The target is the acetolactate synthase 3 regulatory subunit domain protein from Robiginitomaculum sp.

Target sequence: MNTQTLHIEFEPAEGAVLRLIGLVERRGYDVCSIHLPPSSDGSMSLDLGVMARDVGRDIGVLRRQIHRLVGVRRVLGGMDNKDKRAGGQNGEA

Starting nanobody, numbered sequentially rather than by an antibody scheme: QVQLVETGGGLVQAGGSLRLSCAASGNPPEFKVTGWFRQAPGKQRELVAAINSTGLAAYADSVKGRFTISRDNTKGSVYLQMNSLKPEDTAVYYCAANFGPWIGGDGYYWGRGTQVTVSS

All structures and changes in binding described here were predicted by computation, and none was measured.

The first design made the edit N98Y in the nanobody's CDR3, where the asparagine had only grazed target L18. It was a better predicted binder and became the baseline. The tyrosine lay against L18, R19 and G22 on a target helix, while the nanobody's Y108 stopped packing on L18. A broad ring probably covered this surface better than a short amide could.

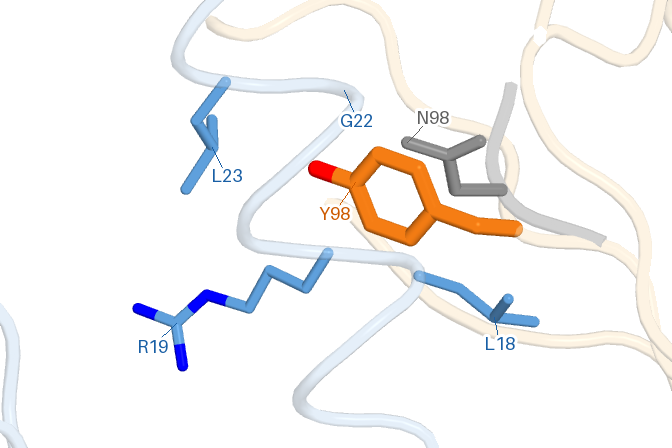
N98Y beside target L18, R19, G22 and L23, with the old side chain in gray, the new one in orange and the target's residues in blue. In every panel, a dashed line is a polar contact in that particular model; the text follows the consensus of the predictions, so the two can differ.

Next came V33T in CDR1 together with A96L in CDR3. The valine had rested on target L18 and I21, and the alanine had just reached L18. The pair was predicted to bind more weakly. T33 kept both contacts and L96 packed against L18. A hydroxyl on a greasy patch or crowding by the leucine might have been responsible, but neither edit was tested alone.

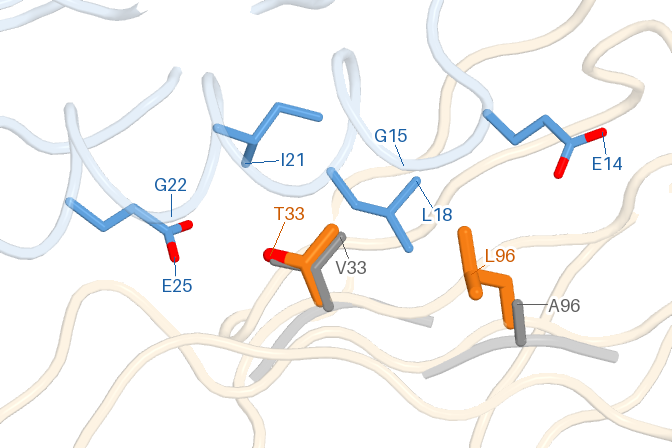
V33T and A96L near target L18 and I21.

In CDR2, N52S shortened a side chain that had hydrogen-bonded to target E25. This design was a poorer predicted binder. The serine only brushed target I21 and E25, and framework R45 stopped packing on target E14. The backbone of neighbouring S53 gained a hydrogen bond to E25, apparently too little compensation in this setting.

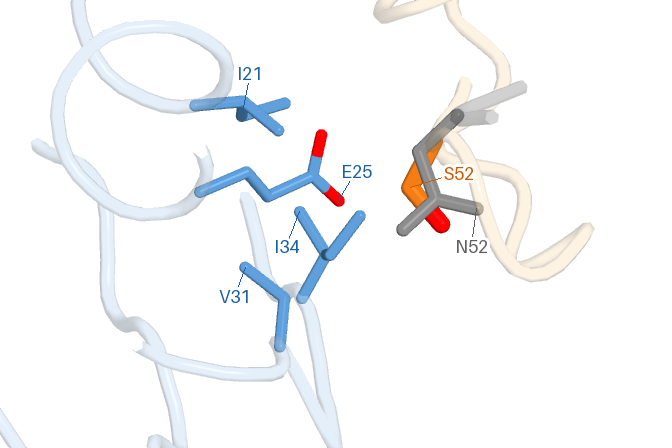
N52S with target I21, E25, V31 and I34.

A58F put a ring in place of a CDR2 alanine that had nestled against target I34 and L36. The edit was predicted to be strongly deleterious. No reliable binding pose emerged, suggesting that there was too little room for phenylalanine.

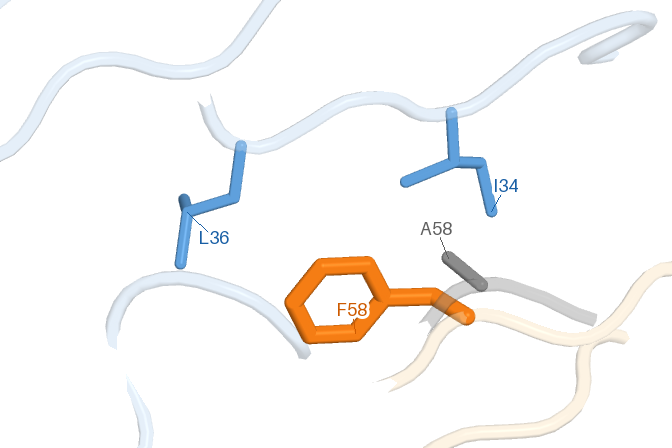
A58F beside target I34 and L36.

S53T added a methyl group to a CDR2 serine that had formed a hydrogen bond with target E25. The design was expected to be a weaker binder. The threonine made no consistent contact with the target, although nanobody D61 now touched target P38. Losing the bond to E25 was the likely cost.

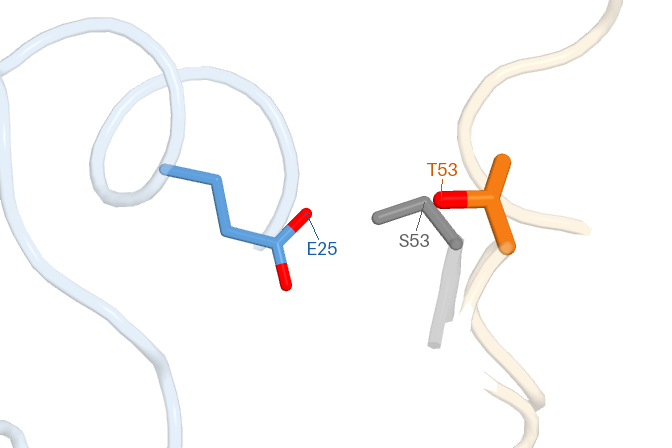
S53T and target E25.

N52W and A58L then enlarged two CDR2 residues, the asparagine bonded to target E25 and the alanine against target I34 and L36. The result was a much poorer predicted binder, which could not be placed on the target with confidence. Either larger side chain could have crowded the interface.

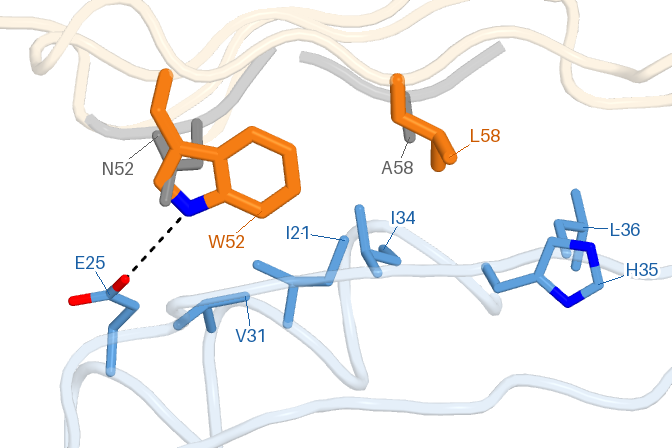
N52W and A58L among target I21, E25, V31, I34 and L36.

S53T returned alongside L56V, also in CDR2. The serine had bonded to target E25, and the leucine had lain along the target strand from V31 to I34. This combination was predicted to bind more tightly and became the baseline. T53 again lacked a stable contact, and V56 kept C32, S33 and I34 while giving up V31. Since S53T alone had been unfavorable, the gain probably depended on L56V. A compact valine may have sat better against the strand, though the contacts alone did not explain the improvement.

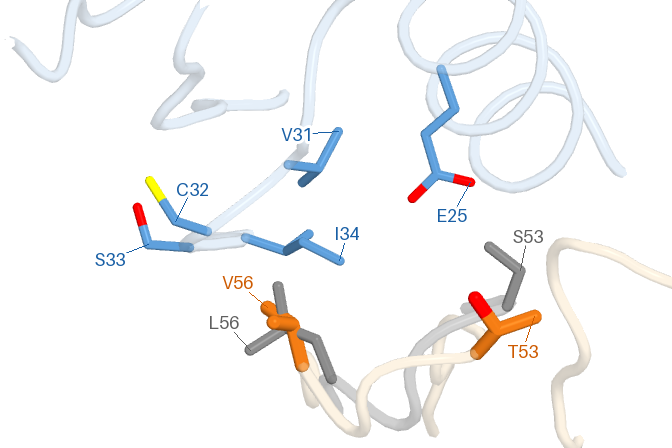
L56V and S53T with target E25 and the strand from V31 to I34.

The next design combined V33F with Y108W. V33 had packed against target L18 and I21, while Y108 in CDR3 had rested on target G15 and hydrogen-bonded to its backbone. It was expected to be a far weaker binder, and the model found no convincing pose. Both edits added bulk and one removed the tyrosine hydroxyl, so their effects could not be separated.

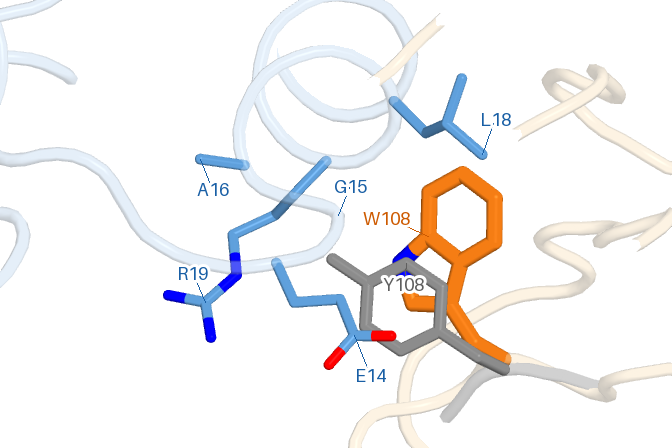
Y108W laid onto the earlier design's pose, near target E14, G15, L18 and R19.

Y98L exchanged the ring covering target L18, R19 and G22 for a branched aliphatic side chain. The edit was predicted to be deleterious. Leucine packed only against R19, which suggested that being hydrophobic was not enough without the ring's breadth.

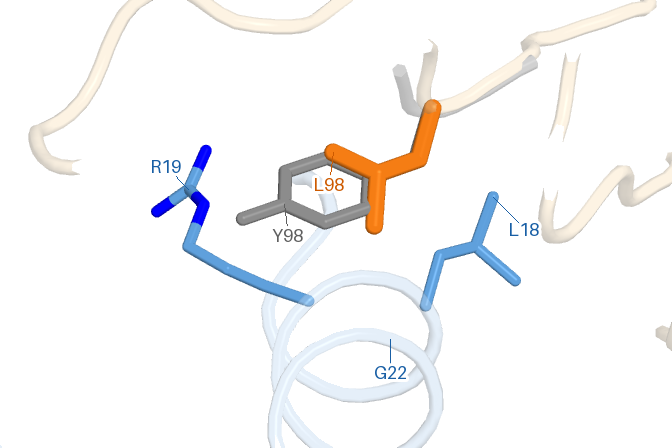
Y98L with target L18, R19 and G22.

Y98R placed a long, positively charged side chain over the same three target residues. This design was predicted to bind much more weakly. The arginine found no lasting contact, probably because it lacked the ring's packing surface and brought a like charge close to target R19.

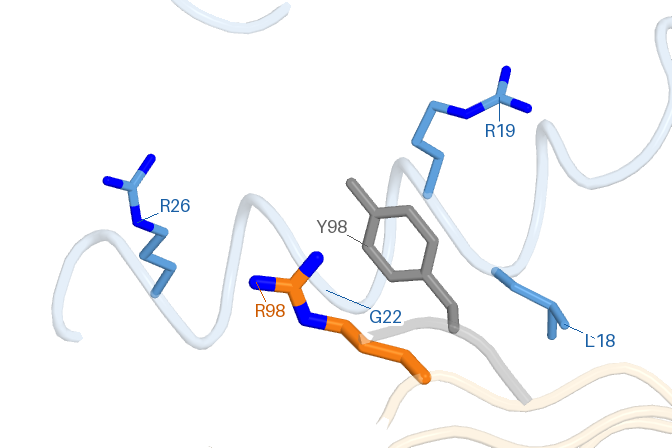
Y98R near target L18, R19, G22 and R26.

With Y98S, the tyrosine on target L18, R19 and G22 gave way to a small residue that also carried a hydroxyl. It made a far poorer predicted binder. Serine merely skimmed L18, again pointing to the ring as the useful part of tyrosine.

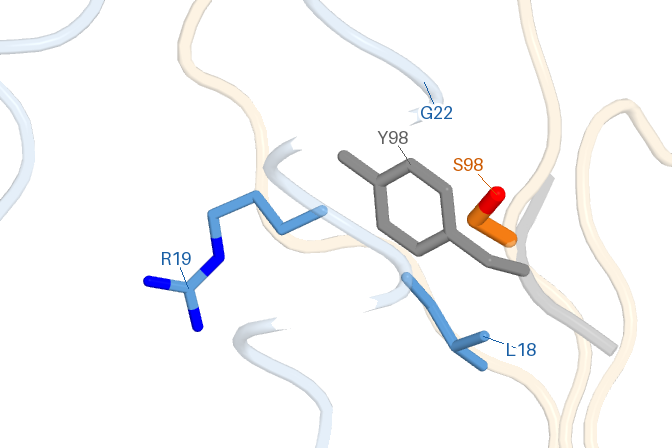
Y98S with target L18, R19 and G22.

Y98L was then paired with P101D in CDR3. The tyrosine had covered target L18, R19 and G22, and the proline had lightly touched target R26. The design was expected to be a weaker binder. D101 formed a salt bridge with R26, but L98 only grazed the tyrosine's three partners. The new charge pair apparently could not make up for the missing ring.

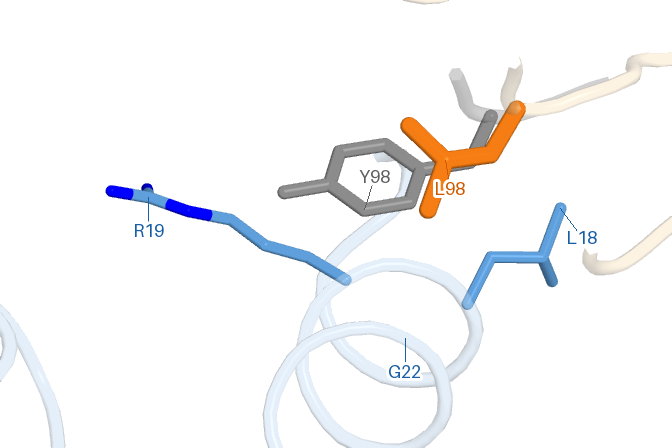
The Y98L edit of this pair, beside target L18, R19 and G22.

A58D introduced a negative charge where alanine had packed against target I34 and L36. It was predicted to be highly deleterious, and no dependable pose was found. A carboxylate would probably have been both cramped and poorly hydrated against those hydrophobic residues.

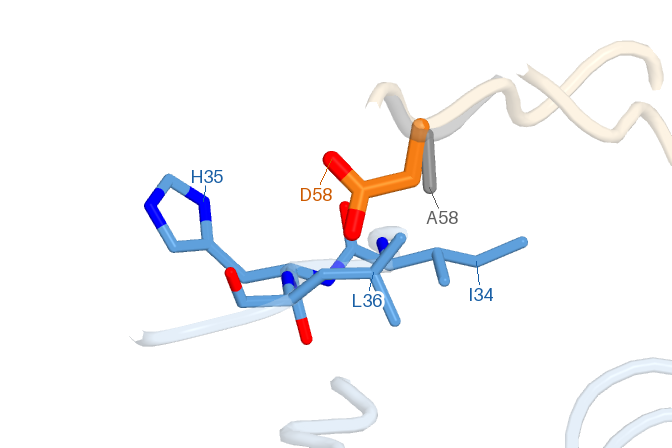
A58D laid onto the earlier design's pose, by target I34, H35 and L36.

A58R brought the opposite charge to that spot on target I34 and L36. It was expected to be a much weaker binder and also lacked a credible pose. Aromatic, acidic and basic replacements had now fared alike, so the simplest inference was that the site needed a small side chain.

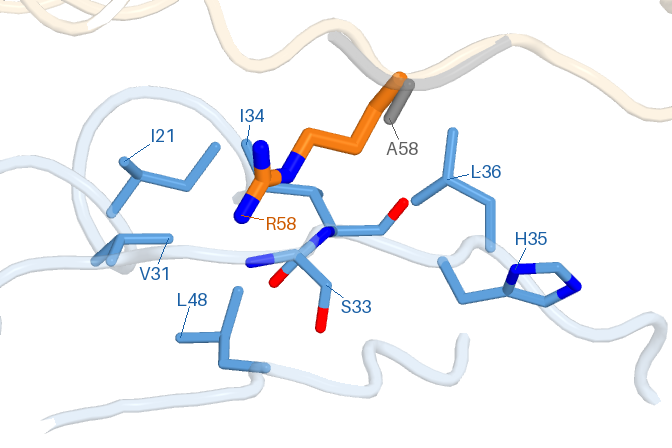
A58R laid onto the earlier design's pose, with target residues including I21, I34 and L36.

G35L in CDR1 came together with N52E. The glycine had been in marginal contact with target L18, and the asparagine had both packed against and hydrogen-bonded to target E25. The pair was predicted to bind far more weakly, with no trustworthy pose. Leucine may not have fitted in glycine's place, and the new glutamate may have repelled E25.

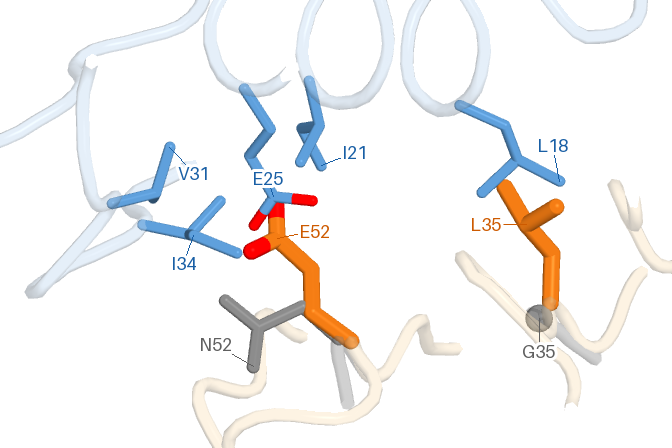
N52E and G35L laid onto the earlier design's pose, near target L18, I21 and E25.

P101E replaced the proline that had brushed target R26, this time with Y98 in place. The edit was predicted to be neutral, and the baseline stayed as it was. Glutamate formed a salt bridge with R26, but the cost of shedding water or losing proline's rigidity may have cancelled its benefit.

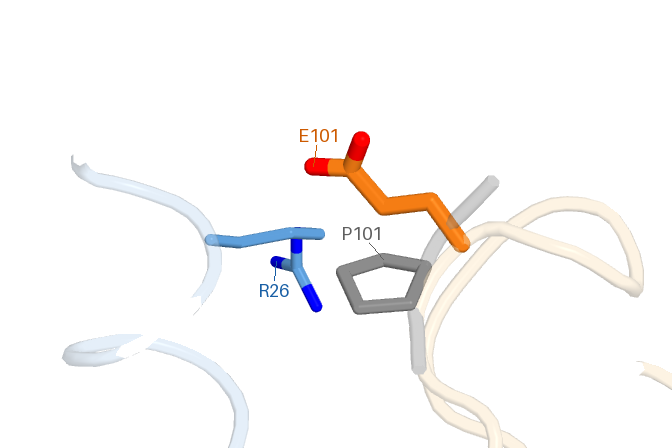
P101E and target R26.

D106K reversed the charge of a CDR3 residue that had made slight contact with target R19. This design was a poorer predicted binder. The lysine had no persistent target contact, and a weak attraction to R19 had plausibly turned into repulsion.

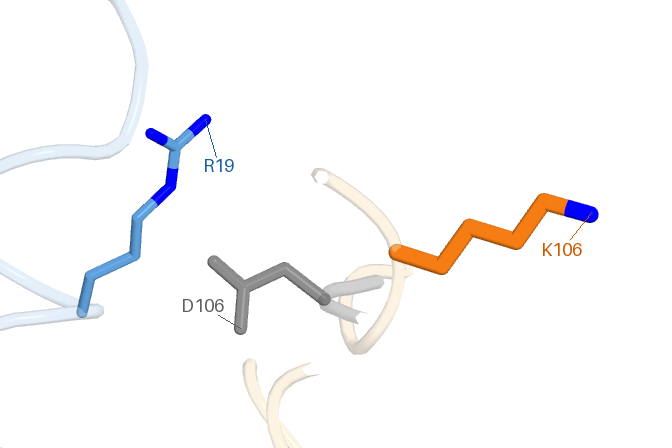
D106K and target R19.

Another design joined N52I with A57M in CDR2. The asparagine had bonded to and packed against target E25, while the alanine had just touched target I34. Together the edits were predicted to be strongly deleterious. I52 packed on target V31 instead, M57 still only skimmed I34, and A58 lost target L36. New hydrogen bonds appeared from the F99 backbone to target R26 and from Y108 to the backbone of target R19. Losing the E25 and L36 contacts may have outweighed them, though neither edit could be singled out.

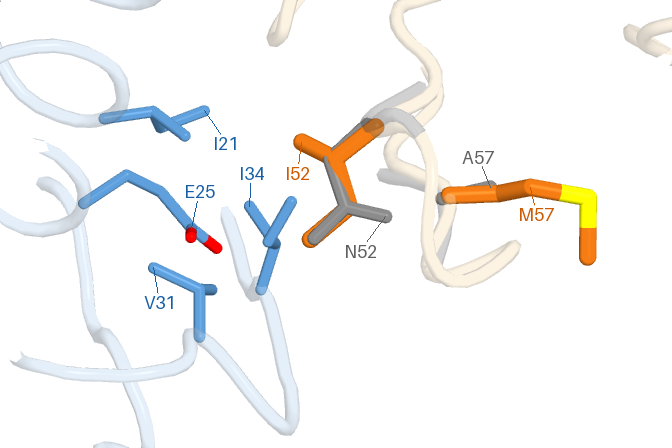
N52I and A57M with target I21, E25, V31 and I34.

N52S was tried again, now with T53 and V56 present, removing the asparagine that had bonded to and packed against target E25. This time it was predicted to bind more tightly, and it became the baseline. S52 only brushed target I21, E25 and I34, and Y98 stopped packing on target G22. T53, however, now packed against E25 and hydrogen-bonded to it through both backbone and side chain. The smaller serine probably let the threonine settle onto E25, which would explain why the same edit had fared differently beside S53.

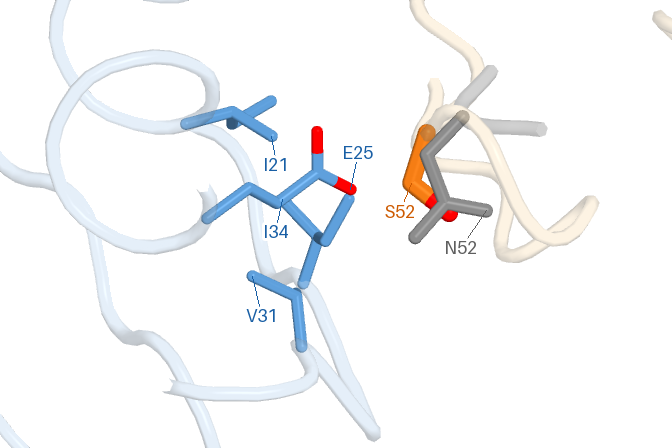
N52S in the T53 and V56 background, with target I21, E25, V31 and I34.

That design was the best overall. It carried N52S, S53T, L56V and N98Y, had a confidently modelled interface and was a far better predicted binder than the starting nanobody.

Final sequence: QVQLVETGGGLVQAGGSLRLSCAASGNPPEFKVTGWFRQAPGKQRELVAAISTTGVAAYADSVKGRFTISRDNTKGSVYLQMNSLKPEDTAVYYCAAYFGPWIGGDGYYWGRGTQVTVSS

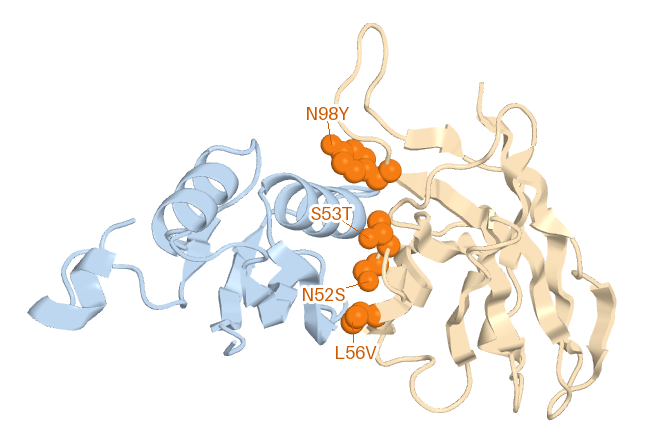
The whole final complex, with the target in pale blue, the nanobody in pale orange and the side chains that differ from the start as orange spheres.

For this target, the predictions favor hydrophobic coverage of the helix around L18, with polar contacts at either end. Nanobody position 98 does best with a broad aromatic side chain over target L18 and R19. V33 covers target L18 and I21, F37 and Y108 meet target G15 and L18, and Y108 also hydrogen-bonds to the G15 backbone. At one end, framework R45 forms a salt bridge with target E14, which W110 also packs against. At the other, a small S52 lets T53 hydrogen-bond to target E25. Those two work as a pair, since each was unfavorable without the other edits in CDR2.

Along the target strand and the loop after it, the predictions favor compact nonpolar residues: V56 against C32 to I34, and A58 against I34 and L36. Framework L47 adds packing on target V17 and L36. The edits to avoid are bulk or charge at position 58, loss of the ring at 98, and positive charge near target R19. Larger residues at 33, 35, 52 and 108 also warrant caution, though they were tried only in pairs. A salt bridge to target R26 can be made, but it brought no predicted gain.